User: The target is Enhancer of rudimentary homolog from Tieghemiomyces parasiticus: MGNHTILLVQPKDSSTRTYYDFANVSLMCEAITAMYERRLKKLNPRSEHINYHIDDLRKFIDNFSDISALVFNAQTVSYLPHDREWIKNSIYNHLKRLAQK

The starting nanobody is: QVQLQESGGGLVQPGGSLRLSCAASGFTLGNRFMRWYRQAPGEEREFVAFINSIIGEINYADSVKGRFTISRDNGKNTLYLQMNSLKPEDTAVYFCVARGVTGPPSWGQGTQVTVSS

Folding the sequences together gives this model.
Amino acid sequence: MGNHTILLVQPKDSSTRTYYDFANVSLMCEAITAMYERRLKKLNPRSEHINYHIDDLRKFIDNFSDISALVFNAQTVSYLPHDREWIKNSIYNHLKRLAQK
Amino acid sequence: QVQLQESGGGLVQPGGSLRLSCAASGFTLGNRFMRWYRQAPGEEREFVAFINSIIGEINYADSVKGRFTISRDNGKNTLYLQMNSLKPEDTAVYFCVARGVTGPPSWGQGTQVTVSS
């Protein structure tokens, strides 16, 4: 069982505002990381392998004009807001857990 | 898709050394999480070592710490396992495993390591 998660993003100006929802935080982390990796592939279409460090991904997140998450909390029956730094930490922990599987 | 090919296995006497290689090829968004597993006849697959290139983390199973060293050449996209002070209990088929951030892991076909006098 996971906590429903809403990702609120504005990559650039206000016309780029959008949201995505996920069954849990891990799926949100996967989606953000996939966004970054697709961007790297687009920038380097001939590269067979793309490597990056977590700091590069953090910079990608920092380039969003606005980014935040709302995560459902069953105890309070409400969505708790989380900022960009929380999202970065969540992605780090997600990537660390993936390495262990 | 990622294609993995192990090499470097063989027969070696106790106390000897081998260096396993795993060449990764094919298009993916990269091989970020790579590890070695091994499987002896009649046993389940056993974790040996992993490297997480995104965060720079390396870990080993207790049974191989101090004897085995995992490393990776990102330029050649090749994973290595240096195996020193080999023991009969290290006898197994060794598998290279890689996964990206999304999708299932890719497994190599394995390379046989036999430690016997």
């Amino acid at each position: 069982m996971g906590n429903h998660t809403i990702l609120l993003v504005q990559p650039k100006d206000s016309s780029t505002r959008t949201y995505y929802d996920f069954a849990n935080v891990s799926l949100m982390c996967e989606a953000i990381t996939a966004m970054y990796e697709r961007r790297l592939k687009k920038l380097n279409p001939r590269s067979e392998h793309i490597n990056y460090h977590i700091d590069d991904l953090r910079k990608f997140i920092d380039n969003f004009s606005d980014i935040s998450a709302l995560v459902f909390n069953a105890q309070t029956v409400s969505y708790l807001p989380h900022d960009r730094e929380w999202i970065k930490n969540s992605i780090y922990n997600h990537l660390k857990r993936l390495a262990q599987k | 898709q990622v294609q993995l090919q192990e090499s470097g296995g063989g027969l070696v006497q106790p106390g000897g050394s081998l260096r396993l290689s795993c060449a990764a090829s094919g298009f993916t968004l990269g091989n970020r999480f790579m590890r070695w597993y091994r499987q002896a006849p009649g046993e389940e697959r056993e974790f040996v070592a992993f490297i997480n290139s995104i965060i720079g983390e390396i870990n080993y199973a207790d049974s191989v710490k101090g004897r085995f060293t995992i490393s990776r050449d990102n330029g050649k996209n090749t994973l290595y396992l240096q195996m020193n002070s080999l023991k009969p209990e290290d006898t197994a088929v060794y598998f290279c495993v890689a996964r990206g951030v999304t999708g299932p892991p890719s497994w190599g076909q394995g390379t046989q390591v036999t430690v016997s006098s």

Where do they meet?

Advisor: The site spans target helices around E30 to E37 and Y92 to Q100, plus the loop from E48 to H53. Numbering is sequential along each chain. All structures and binding outcomes here are computed predictions, not measurements.

User: The first trial changes F to I at position 50 in CDR2 and T to Y at position 102 in CDR3. What happens?

Advisor: F50 grazes target A99 and Q100, and T102 rests against target E30. The predicted effect is negative. No reliable pose emerges, and neither edit can be singled out.

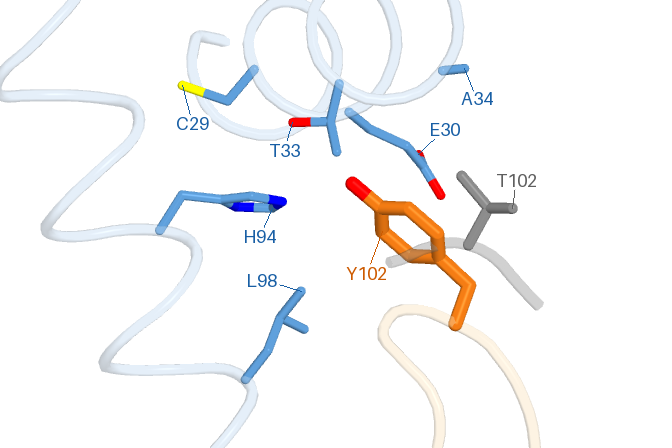
T to Y at position 102 near target E30, T33 and A34, with the old side chain gray, the new orange and the target blue. Dashes in these pictures mark polar contacts in a single prediction; the text goes by what most predictions agree on, which may be fewer bonds.

User: What about L to F at position 29 with R to T at position 35, both in CDR1?

Advisor: L29 touches target E37 and K41, while R35 hydrogen-bonds to the target backbone at A99 and Q100. The calculation strongly disfavors the pair. The binder's placement becomes uncertain, perhaps because threonine cannot match arginine's reach.

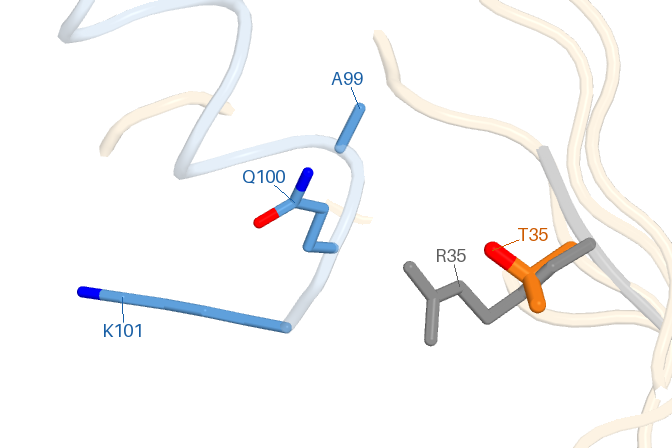
R to T at position 35, overlaid on the earlier pose, near target A99, Q100 and K101.

User: And V to K at position 101 with G to A at position 103?

Advisor: In CDR3, V101 meets target T33, E37 and L95, while G103 has no steady partner. The predicted effect is neutral, so the start remains the incumbent. The lysine forms salt bridges with target E30 and E37, possibly offset by binder T102 losing its contact.

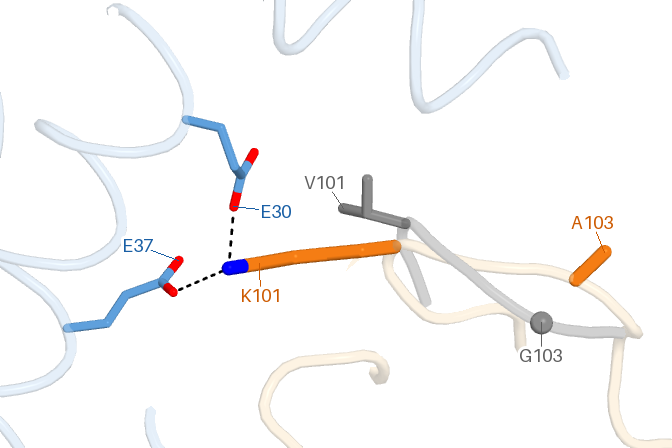
V to K at position 101 and G to A at position 103, near target E30 and E37.

User: What does F to Y at position 27 do?

Advisor: F27, in CDR1, lies against target K41. The predicted effect is strongly positive, and this becomes the incumbent. The tyrosine only brushes target E48 and H49, so its contacts do not explain the gain.

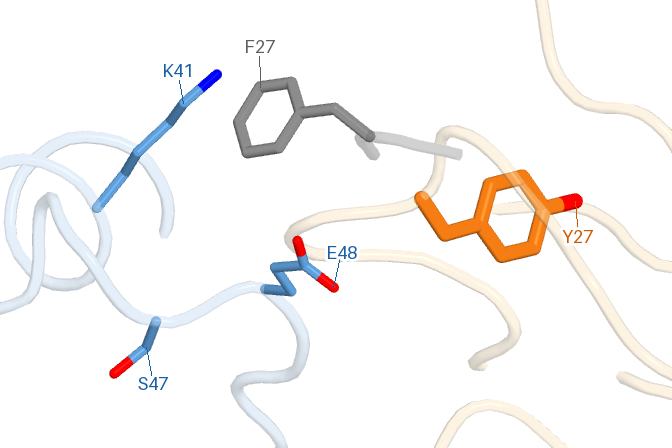
F to Y at position 27, near target K41, S47 and E48.

User: How about V to A at position 101?

Advisor: The valine sits against target T33, E37 and L95. Its replacement is strongly disfavored by the calculation. Alanine scarcely reaches those residues, suggesting that this patch needs more bulk.

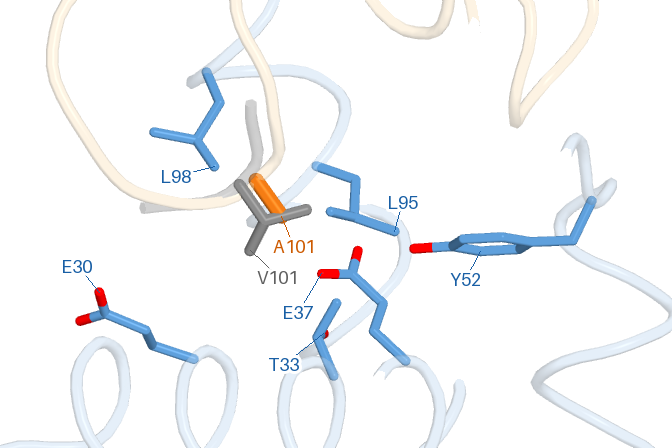
V to A at position 101, near target T33, E37 and L95.

User: And Y to F at position 27 with I to S at position 55?

Advisor: Y27 skims target E48 and H49, and I55, in CDR2, contacts target Y92, L95 and K96. The predicted effect is strongly negative, with no dependable pose. Undoing the earlier gain and removing a hydrophobic side chain may both contribute.

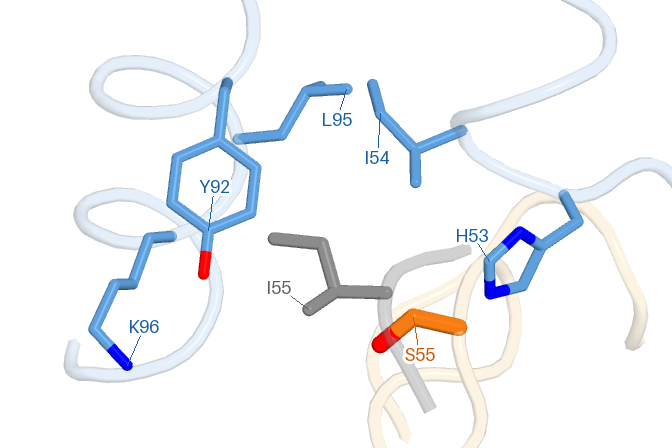
I to S at position 55, overlaid on the earlier pose, near target Y92, L95 and K96.

User: What about F to I at position 50 with I to V at position 55?

Advisor: F50 grazes target A99, and I55 spans target Y92, L95 and K96. The calculation strongly disfavors this trial. The new isoleucine settles against A99, but valine keeps only Y92, and binder R32 and R35 each lose a hydrogen bond. Either edit could be responsible.

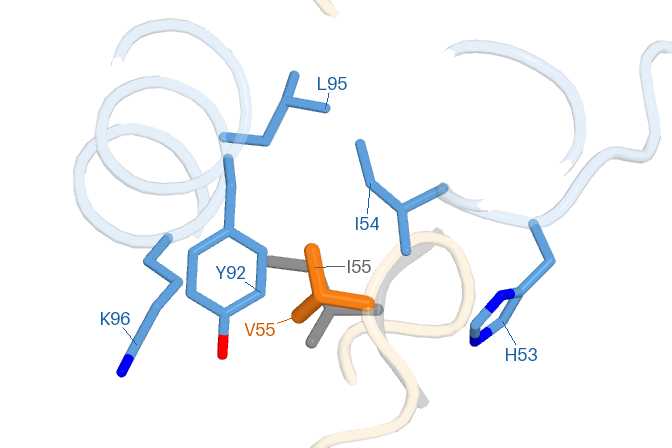
I to V at position 55, near target Y92, L95 and K96.

User: How does R to D at position 35 fare?

Advisor: R35 hydrogen-bonds to the target backbone at A99 and K101. The predicted effect is strongly negative, and no clear pose remains. Short, acidic aspartate cannot donate those bonds and may be repelled by the target's terminal carboxylate.

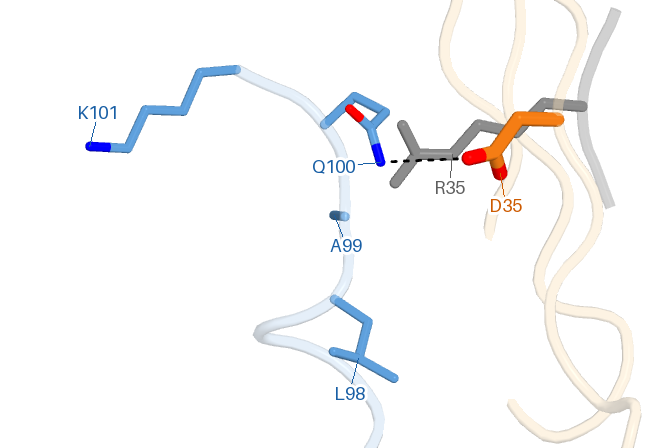
R to D at position 35, near target A99, Q100 and K101.

User: And F to L at position 50?

Advisor: F50 lightly touches target A99. Leucine is favored by the calculation and joins Y27 in the incumbent. It only grazes target A99 and Q100, but binder T28 and R99 gain contacts with target E48 and L98 respectively, so the benefit may be indirect.

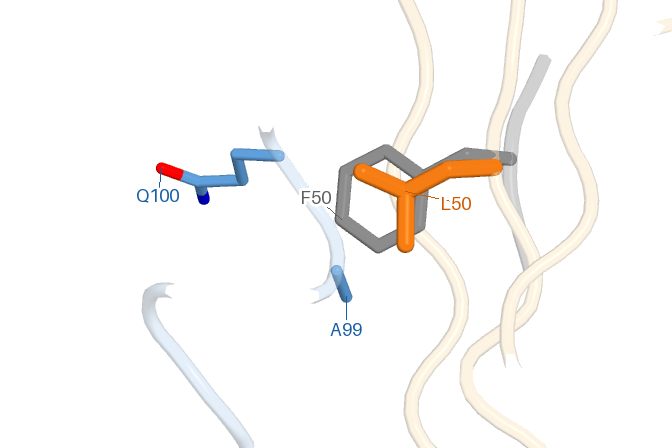
F to L at position 50, near target A99 and Q100.

User: What about T to S at position 28 with R to P at position 35?

Advisor: T28, in CDR1, touches target E48 and H49 and hydrogen-bonds to the E48 backbone. R35 bonds to the target backbone at Q100 and K101. The pair has a large negative predicted effect. Serine keeps only H49, and proline just brushes target A99. Losing arginine's bonds is a plausible cause, though not isolated here.

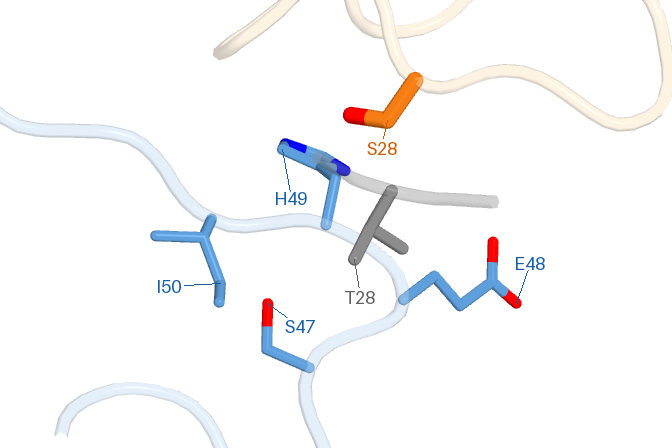
T to S at position 28, near target E48 and H49.

User: What does R to Y at position 99 do?

Advisor: R99, in CDR3, leans on target L98. The calculation strongly disfavors the edit. Tyrosine merely skims target K101, and binder R32 and I55 lose contacts, suggesting that the rigid ring shifts the fit.

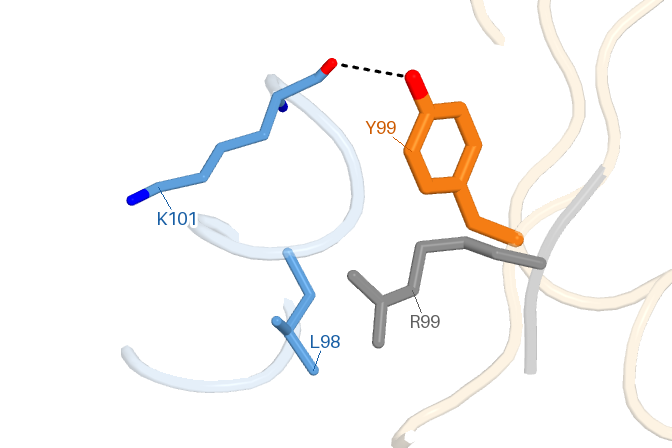
R to Y at position 99, near target L98 and K101.

User: And S to K at position 53?

Advisor: S53, in CDR2, has faint contact with target Y52 and H53. The prediction is essentially unchanged, and the incumbent stays. Lysine makes equally faint contact, so this position probably contributes little.

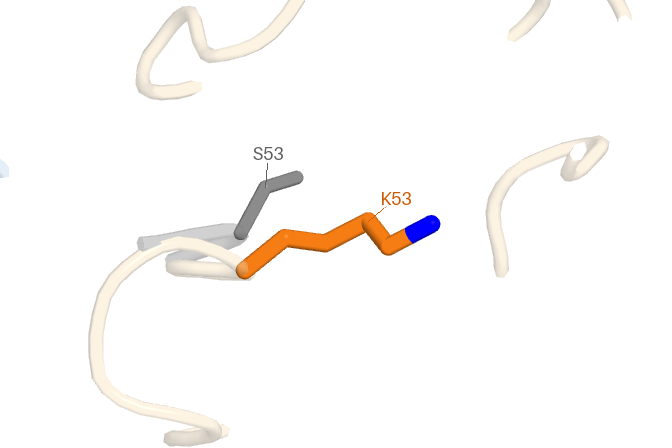
S to K at position 53, with no target residue close enough to draw.

User: How about T to I at position 28 with T to P at position 102?

Advisor: T28 engages target E48 and H49, and T102 meets target E30. The predicted effect is strongly negative. Isoleucine touches target K41 and E48 without the hydrogen bond, proline keeps E30, and binder R32 moves from the target loop to E30. Either edit might alter how the loops sit.

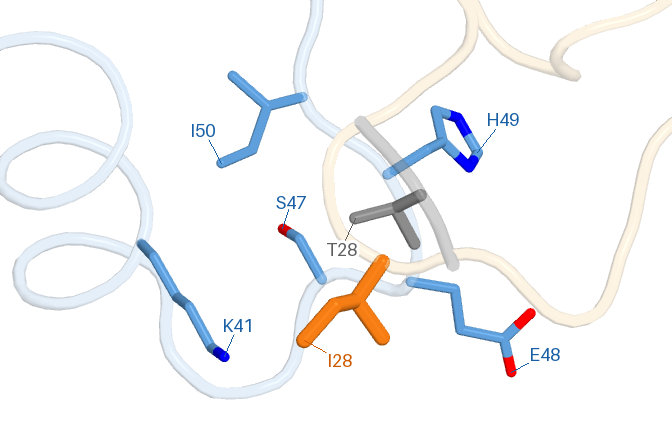
T to I at position 28, near target K41, E48 and H49.

User: And V to I at position 101?

Advisor: The valine now rests on target T33 and E37. The calculation is indifferent, so valine stays. Isoleucine keeps both contacts, apparently supplying the bulk that alanine lacks.

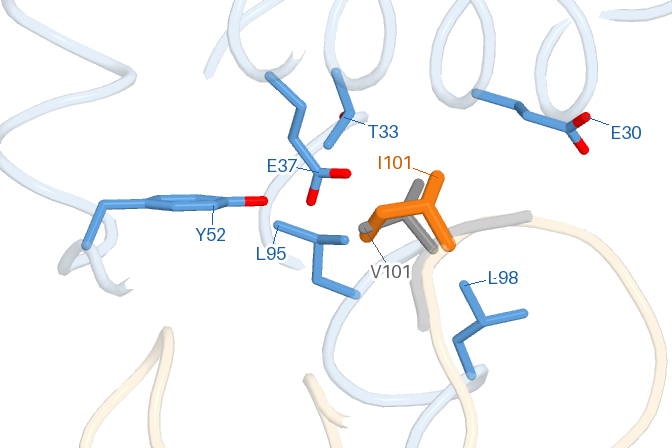
V to I at position 101, near target T33 and E37.

User: What about T to Y at position 28?

Advisor: T28 contacts target E48 and H49, with a hydrogen bond to the E48 backbone. The predicted effect is neutral, and the edit is not kept. Tyrosine touches both residues without that bond, which suggests it is dispensable.

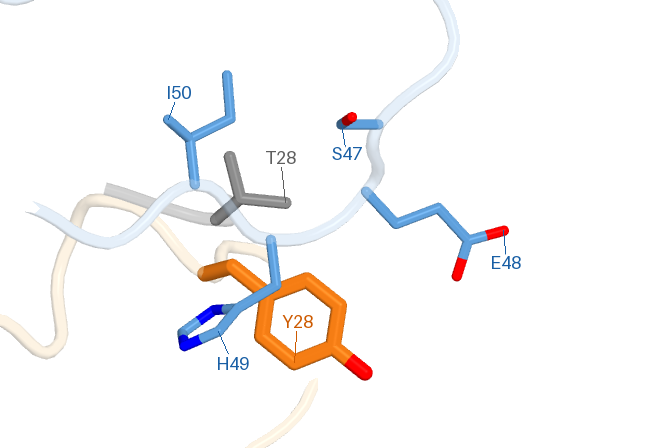
T to Y at position 28, near target E48 and H49.

User: And R to M at position 32 with F to M at position 33?

Advisor: In CDR1, R32 hydrogen-bonds to target I50 and N51 and lies against target Y52, while F33 covers target L98 and A99. The pair is favored by the calculation and enters the incumbent. M32 has no steady contact, and M33 keeps both partners. Binder R35 regains its bond to target A99, and binder V101 reaches target E30. Flexible methionines may let their neighbors settle better, but neither edit can take sole credit.

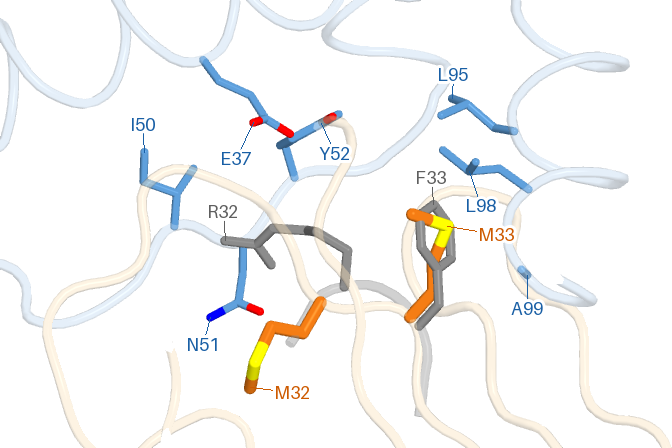
R to M at position 32 and F to M at position 33, near target I50, N51, Y52, L98 and A99.

User: Which design is best overall?

Advisor: The calculation strongly favors the binder carrying Y27, M32, M33 and L50 over the start: QVQLQESGGGLVQPGGSLRLSCAASGYTLGNMMMRWYRQAPGEEREFVALINSIIGEINYADSVKGRFTISRDNGKNTLYLQMNSLKPEDTAVYFCVARGVTGPPSWGQGTQVTVSS

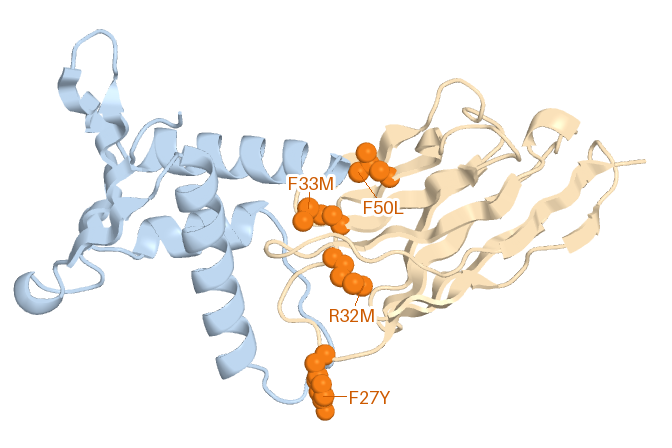
The final complex, with the target pale blue, the binder pale orange and the changed side chains as orange spheres.

User: What does this target want from a binder?

Advisor: The predictions favor arginine at binder position 35, donating hydrogen bonds to the target backbone from A99 to K101. Hydrophobic contacts line the adjoining helix: binder M33 on target L98 and A99, binder I55 on target Y92 and K96, and the long side chain of binder R99 on target L98. Binder I54 pairs backbones with target I54, and binder E57 forms a salt bridge with target K96, though neither is varied.

On the binder, position 101 appears to need at least valine's bulk. Tyrosine at 27 and leucine at 50 are favored despite sparse contacts, while 28 tolerates tyrosine and 53 lysine. The predictions argue against aspartate at 35, tyrosine at 99 and alanine at 101. Threonine or proline at 35, isoleucine at 50, smaller residues at 55 and replacements at 102 also look risky, though that evidence comes only from paired edits.